# Fitting a nanobody to a nucleotidyltransferase domain

An exposed strand flanked by greasy side chains poses a double problem: its backbone needs hydrogen-bond partners to replace water, while its surroundings need nonpolar groups of matching shape. Here a nanobody faces such a site on a nucleotidyltransferase domain-containing protein from Eubacteriales. All structures and binding effects are computed rather than measured, and may be mistaken.

Target: MKTMVKAREQAMKRLYGLLELQKDLEQRFDPNQYNIFVFGSYITVNYIEGVSDIDVAVYTEDFDLYKKISLYIEEYFEKRQVKSDIFRIFISYDTAGWP

Starting nanobody: QVQLVESGGGLVQPGGSLRLSCAASGFTFNSLYDNWVRQPPGKGLEWVSGIFSLGSKTVYADSVEGRFTIIRDNDKKMVYLQMTSLKTEDTAVYYCAKDRFILLGRGLTVLLPGSEGQGTQVTVSS

Co-folded model of the target and the binder:
């Protein structure tokens, strides 16, 4: 329980970092032209510093935009010593089926 | 394990106010983010507001900022959406969710395991 509280606090700090990343991205790139999805353990209590990576899926119809976004995200996490696994998707995950 | 029940919807005139409630039961220890999303008639889901579980940081869609307030009460295991200055455009089914999809504004979403409720109807009409 107390160890879980610390892990939850660290997951929250990572989530705040993603919020800052989102603000950076929308200032540099037009958010109508992409969707980015973070998944896996990065925002969970199971994330292991120095071992786990961040999984990122980028939806774009423009391959040159994909290259610019993926490079920006990769550099953002490299400065923070986080290995990123970034790949392009061609169908956006959306919440249209919710509920 | 986590169950969410929304309430507080109804019919209200433009300019009016409503307070939506989201009651959580079960174990919510690992939840990082509570949020409200809505589905207007014949349209897709639209994110409305979120609140991070540690700290009191709140985020709002541009269309509701200044009019809606998300509130979390950890002791009562409740999340609220205080809506004021309601417009006909706010007509929708409103859903609360814990984690599941954490929409960080436009263009970035975190996909996590999570829970969502069944929704409550808000109708803003003369």
């Amino acid at each position: 329980m107390k160890t879980m509280v610390k892990a939850r606090e660290q997951a929250m700090k990572r989530l705040y970092g993603l919020l800052e990343l989102q603000k950076d991205l929308e200032q540099r790139f037009d958010p109508n032209q992409y969707n980015i999805f973070v998944f896996g353990s990065y925002i969970t209590v199971n994330y292991i510093e120095g071992v786990s990576d961040i999984d990122v899926a980028v939806y774009t119809e423009d391959f040159d935009l994909y290259k610019k976004i993926s490079l920006y995200i990769e550099e953002y996490f490299e400065k923070r010593q986080v290995k990123s696994d970034i790949f392009r998707i061609f169908i956006s995950y959306d919440t249209a089926g919710w509920p | 394990q986590v169950q969410l029940v929304e309430s507080g919807g109804g019919l209200v005139q433009p300019g009016g106010s409503l307070r939506l409630s989201c009651a959580a039961s079960g174990f919510t220890f690992n939840s990082l983010y509570d949020n409200w999303v809505r589905q207007p008639p014949g349209k897709g889901l639209e994110w409305v507001s979120g609140i991070f579980s540690l700290g009191s940081k709140t985020v709002y869609a541009d269309s509701v900022e200044g009019r809606f307030t998300i509130i979390r009460d950890n002791d009562k295991k409740m999340v609220y959406l205080q809506m004021t200055s309601l417009k006909t455009e706010d007509t929708a089914v409103y859903y609360c969710a814990k984690d599941r999809f954490i929409l960080l504004g436009r263009g970035l979403t975190v996909l996590l395991p999570g829970s969502e409720g069944q929704g409550t109807q808000v109708t803003v009409s003369s």

Numbering is sequential along each chain, with no antibody scheme. Each design mutates the running best, initially the starting nanobody.

## Design 1

Q: Is the F29Y/G55I variant predicted to bind worse than the running best?

A: No, better, and both mutations carry forward. The pose shifts. Binder position 29 gives up target M4, V5 and R8, while position 55, which only grazed target Y16, now rests against target F87 and I89. Binder Y33 and W47 gain hydrogen bonds to target G40 and N46, respectively. Isoleucine plausibly buries greasy surface that glycine cannot, but neither mutation is tested alone.

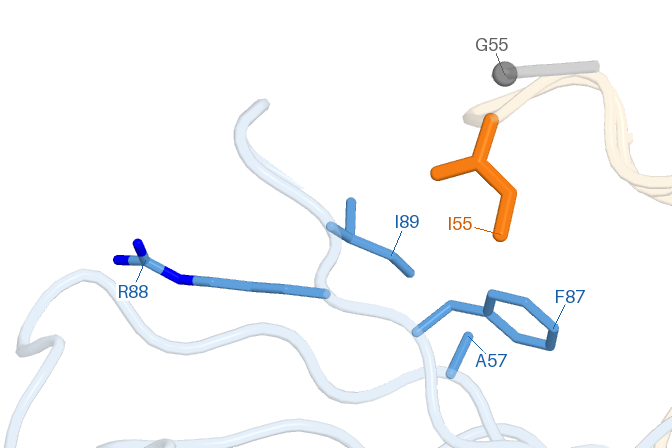
G55I near target F87 and I89, with the old binder laid onto the new pose, the old residue gray, the new orange and the target blue. These views use one predicted model apiece and draw its polar contacts as dashes; the text goes by what most predictions agree on, which may be fewer bonds.

## Design 2

Q: Should I expect V59H/L108I to boost binding?

A: No, expect a steep decline. In the running best, binder V59 lies against target F39, G40 and D55, and binder L108 against target L21, Q22 and I36. The variant cannot be placed reliably, so blaming histidine's bulk or isoleucine's branching would be guesswork.

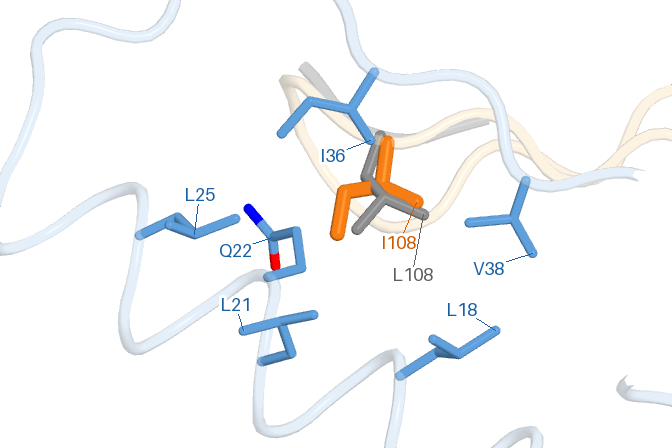
L108I among target L21, Q22, L25 and I36.

## Design 3

Q: Is the F52M/V110I variant a weaker or stronger partner for the target?

A: Weaker, by prediction. Binder F52 spans target F37, F39, A57 and I89, of which methionine keeps only F39. Binder I110 retains target I43 and adds L18. Losing the broad aromatic ring may outweigh that addition, though the effects are not separated.

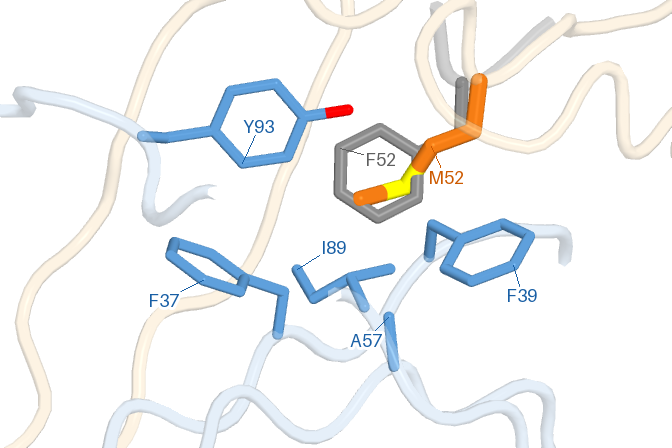
F52M beside target F37, F39, A57 and I89.

## Design 4

Q: Which direction does the predicted affinity move with F101R?

A: Upward, so F101R joins the running best. Binder F101 leans on target P99, whereas arginine finds no lasting partner. The contacts do not explain the gain.

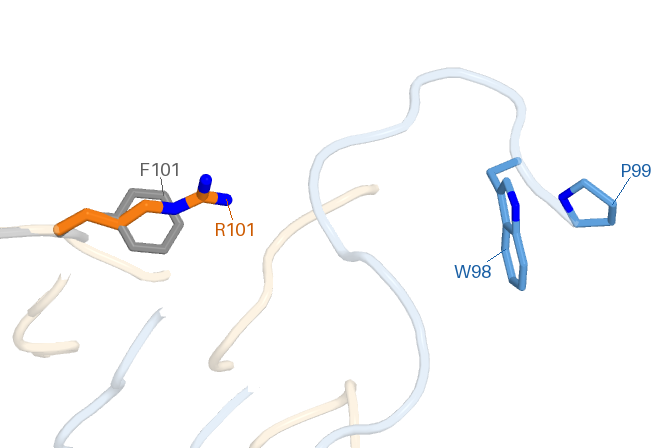
F101R near target W98 and P99.

## Design 5

Q: Is the L111V variant computed to bind worse than the running best?

A: Yes, it is worse. Binder position 111 keeps its backbone hydrogen bond with target V38 and its contact with target F39, but loses target F37. Valine is probably too short to cover both rings.

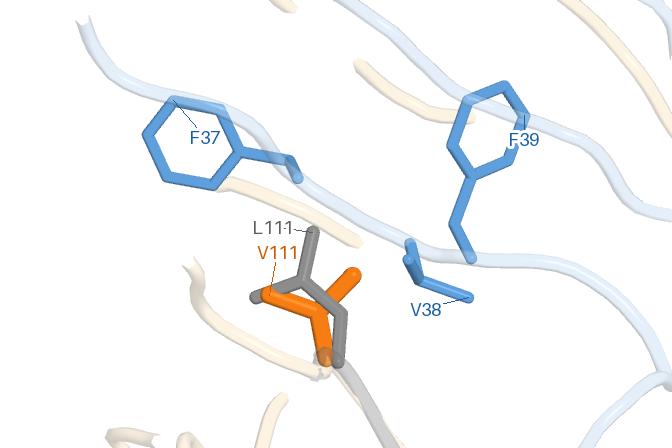
L111V beside target F37, V38 and F39.

## Design 6

Q: Should I expect I55Y/L108E to boost binding?

A: No, expect a large decline. Beforehand, binder I55 meets target F87 and I89, and binder L108 meets target Q22 and I36. Afterward, no trustworthy arrangement emerges. Burying glutamate's charge could be costly, or tyrosine could crowd its neighbors, but both ideas are conjecture.

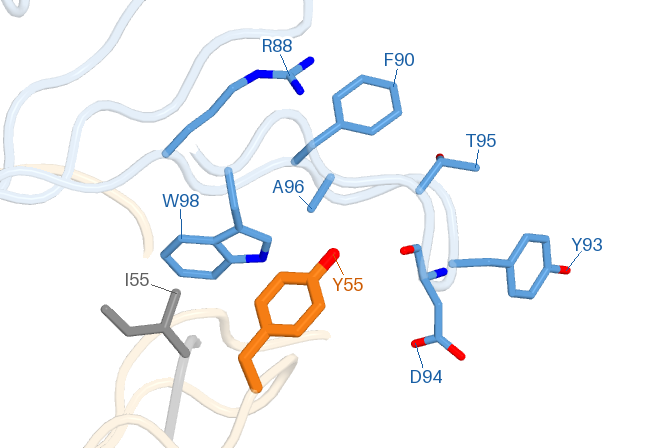
I55Y with target R88, F90, Y93 and W98.

## Design 7

Q: Is the V110A variant modelled as a weaker or stronger partner?

A: Apparently neither, so valine stays. Binder V110 sits against target I43, while alanine only brushes target V38 and I43. Binder R106 trades its hydrogen bond to target N32 for a salt bridge with target E26. Either valine contributes little or that trade compensates.

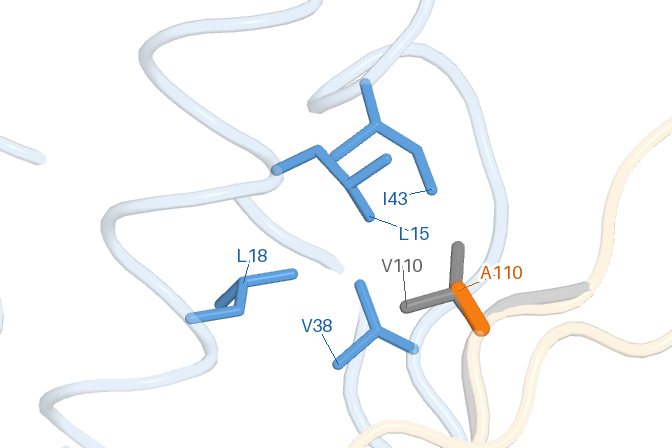
V110A near target L15, L18, V38 and I43.

## Design 8

Q: Which direction does the computed affinity move with L32K/Y33F?

A: Sharply downward. Binder L32 only skims the target, whereas lysine lies along target Y93, G97 and W98. Binder F33 keeps target F39 and adds W98, but lacks the hydroxyl that bonded to the target G40 backbone. That loss, or partial burial of lysine's charge, may be responsible.

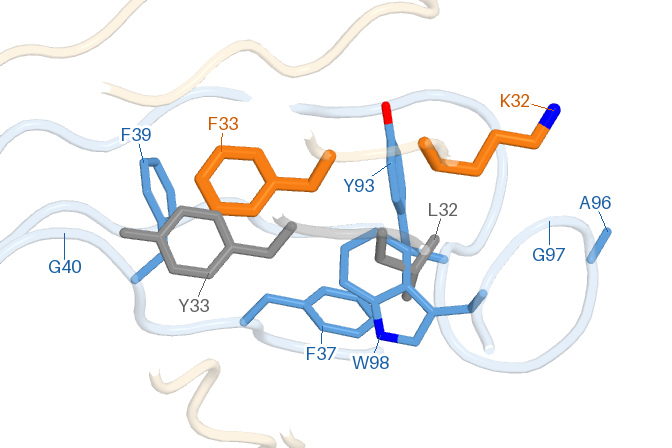
L32K/Y33F with target F39, G40, Y93, G97 and W98.

## Design 9

Q: Is the L104Y/L111I variant expected to bind worse than the running best?

A: Yes, it is worse. Binder Y104 keeps leucine's contacts with target L15, L18, L19 and Q22, adding a hydrogen bond to the L15 backbone. Binder I111 also keeps its predecessor's partners. Among changes elsewhere, binder Y33 loses its bond to target G40 and binder F52 leaves target F37, suggesting that the new shapes disturb the wider fit.

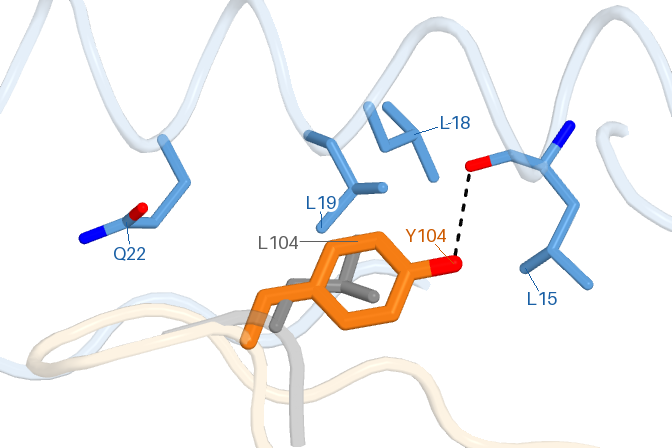
L104Y against target L15, L18, L19 and Q22.

## Design 10

Q: Should I expect Y33H/G107N to boost binding?

A: No, expect a severe decline. The pose shifts, and binder H33 loses tyrosine's hold on target F39 and G40. Binder N107 preserves the backbone pairing with target I36 and adds hydrogen bonds to target P31 and Y34. These may not repay the lost tyrosine, or replacing glycine may itself strain the loop.

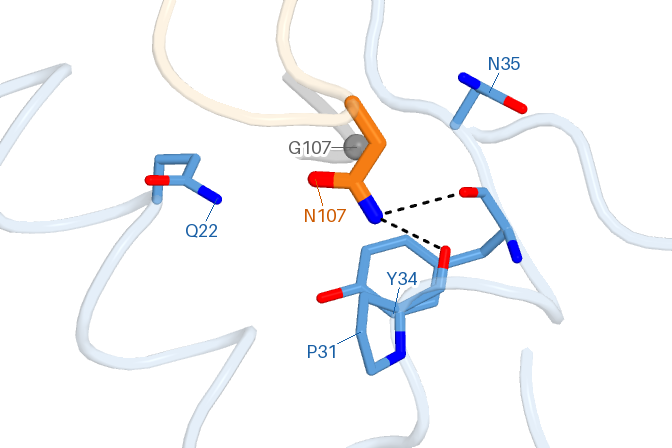
G107N near target P31, Y34 and N35.

## Design 11

Q: Is the V59T variant a weaker or stronger partner for the target?

A: Neither, by prediction, and valine stays. Threonine has nearly valine's shape, with a hydroxyl replacing a methyl, which probably explains why both fit against target F39 and G40.

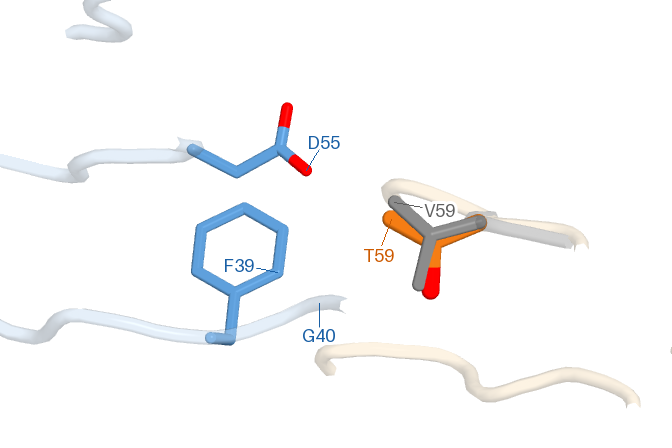
V59T beside target F39, G40 and D55.

## Design 12

Q: Which direction does the modelled affinity move with L112V?

A: Upward, and L112V carries forward. Both side chains touch target I43, so the contacts offer no explanation. Valine's preference for an extended backbone might help steady the binder's loop.

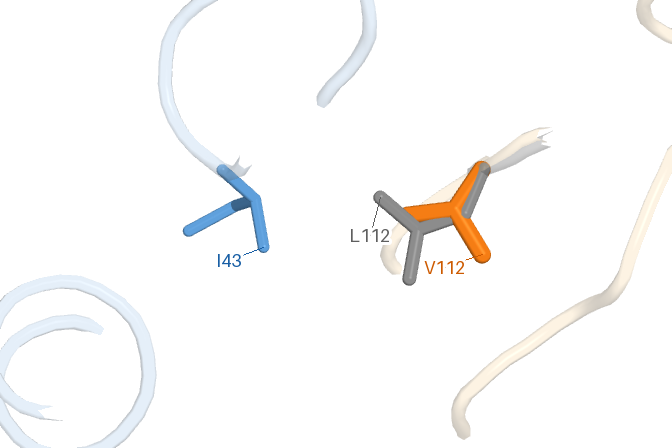
L112V next to target I43.

## Design 13

Q: Is the L111M variant predicted to bind worse than the running best?

A: No, it is about equivalent, and leucine stays. Methionine preserves the backbone bond with target V38 and, unlike valine, reaches both target F37 and F39. Nonpolar reach seems to matter here.

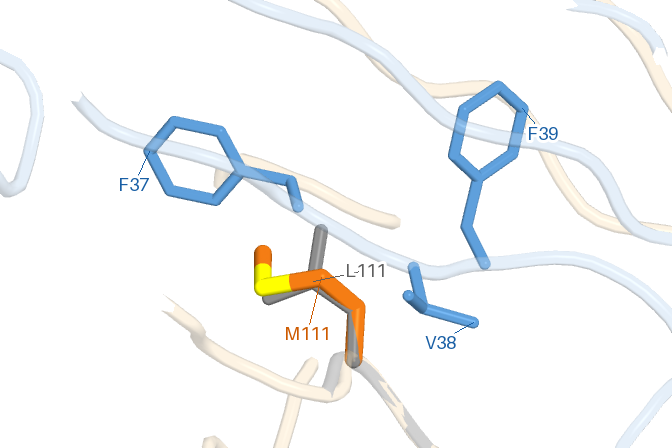
L111M beside target F37, V38 and F39.

## Design 14

Q: With L112V now in place, should I expect V59T to boost binding?

A: No, expect a decline. Threonine again keeps target F39 and G40, and binder W47 gains packing against target N46, so the contacts do not account for the drop. The difference from design 11 could reflect the changed background or variability in the prediction.

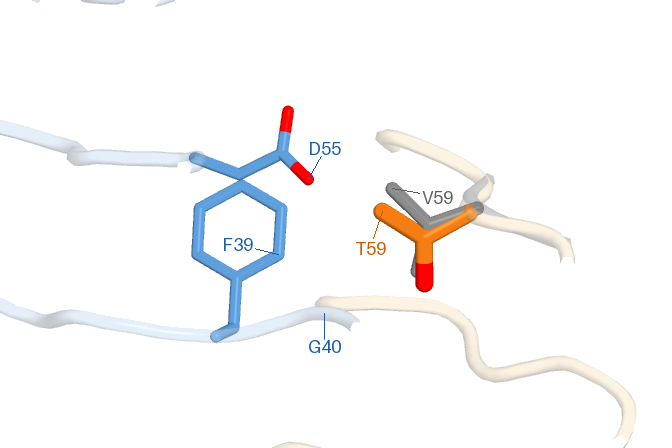
V59T with target F39, G40 and D55.

## Design 15

Q: Is the T109M variant computed to be a weaker or stronger partner?

A: Apparently neither, so threonine stays. Both residues touch target F37 and pair through their backbones with target I36 and V38. Those bonds need no particular side chain, which may explain the tolerance.

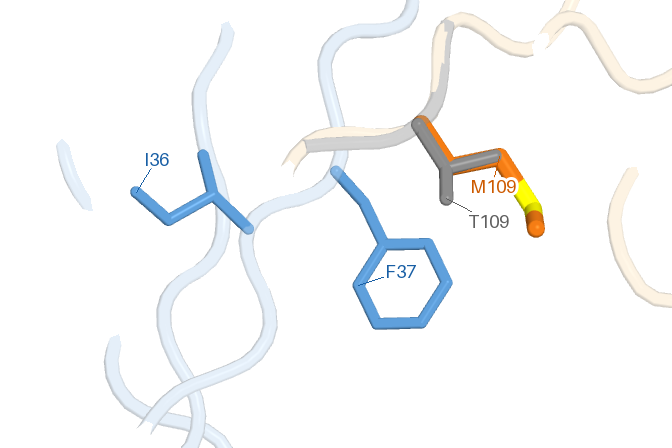
T109M alongside target I36 and F37.

## Design 16

Q: Which direction does the predicted affinity move with L32V?

A: It stays about level, and leucine remains. Binder position 32 exchanges a glancing touch on target F37 for contact with target W98. Neither interaction appears decisive.

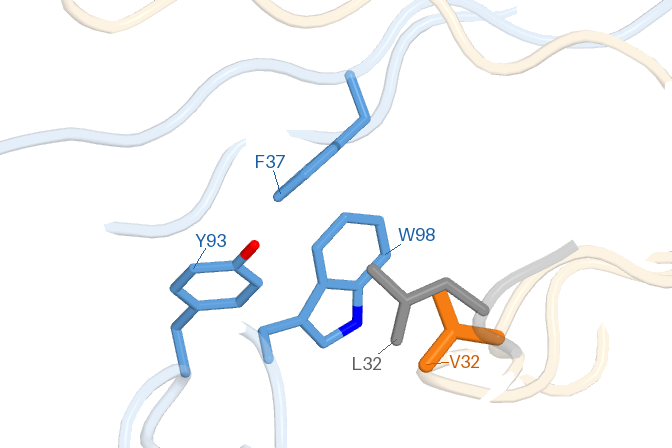
L32V near target F37, Y93 and W98.

## Design 17

Q: Is the G105H/V110I variant expected to bind worse than the running best?

A: Yes, it is worse. Binder G105 hardly meets target Q22, whereas histidine contacts target L19, Q22 and K23 and hydrogen-bonds to E26. Binder I110 adds target L15 to I43. However, binder Y33 loses its bond to target G40, and binder F52 leaves target F37. Added bulk may unsettle the fit, though neither mutation can be singled out.

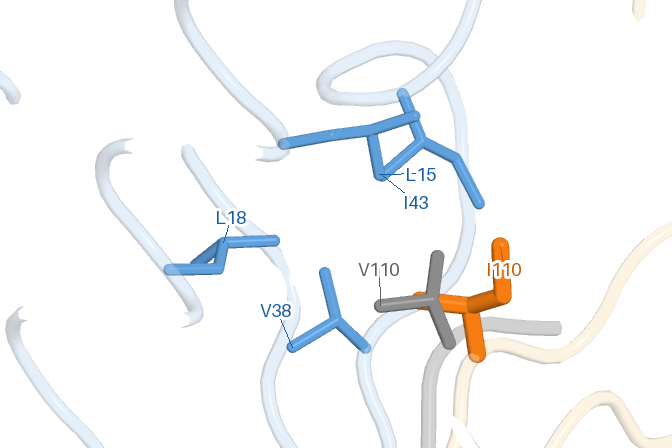
V110I among target L15, L18, V38 and I43.

## What this target wants

The best design overall is design 12, carrying F29Y/G55I/F101R/L112V, and it is predicted to bind far better than the start.

Its sequence: QVQLVESGGGLVQPGGSLRLSCAASGFTYNSLYDNWVRQPPGKGLEWVSGIFSLISKTVYADSVEGRFTIIRDNDKKMVYLQMTSLKTEDTAVYYCAKDRRILLGRGLTVLVPGSEGQGTQVTVSS

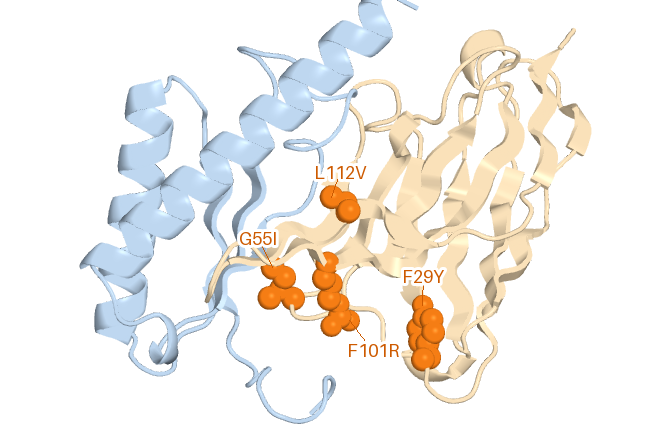
The final complex, with the target pale blue, the binder pale orange and the F29Y/G55I/F101R/L112V side chains as orange spheres.

The predictions favor a binder loop that pairs its backbone, at G107, T109 and L111, with the target strand at I36 and V38. Nonpolar side chains surround this pairing. Binder L104 and L108 meet the target helix around Q22, while binder position 111 suits leucine or methionine, long enough to cover target F37 and F39. Valine is preferred over leucine at binder position 112, beside target I43.

Across the target's sheet, the favored binder has an aromatic F52, an aliphatic I55 against target F87 and I89, a V59 beside target F39, and a Y33 that hydrogen-bonds to target G40. Every design that loses this bond fares worse, although each carries paired mutations. Binder position 101 prefers arginine to phenylalanine for reasons the contacts leave open, and L32V, T109M and V110A are tolerated.

The predictions discourage shortening binder L111 to valine and, on the less certain evidence of paired mutations, replacing binder Y33, F52 or L108. They also discourage adding bulk along the loop when its new contacts come at the expense of established ones.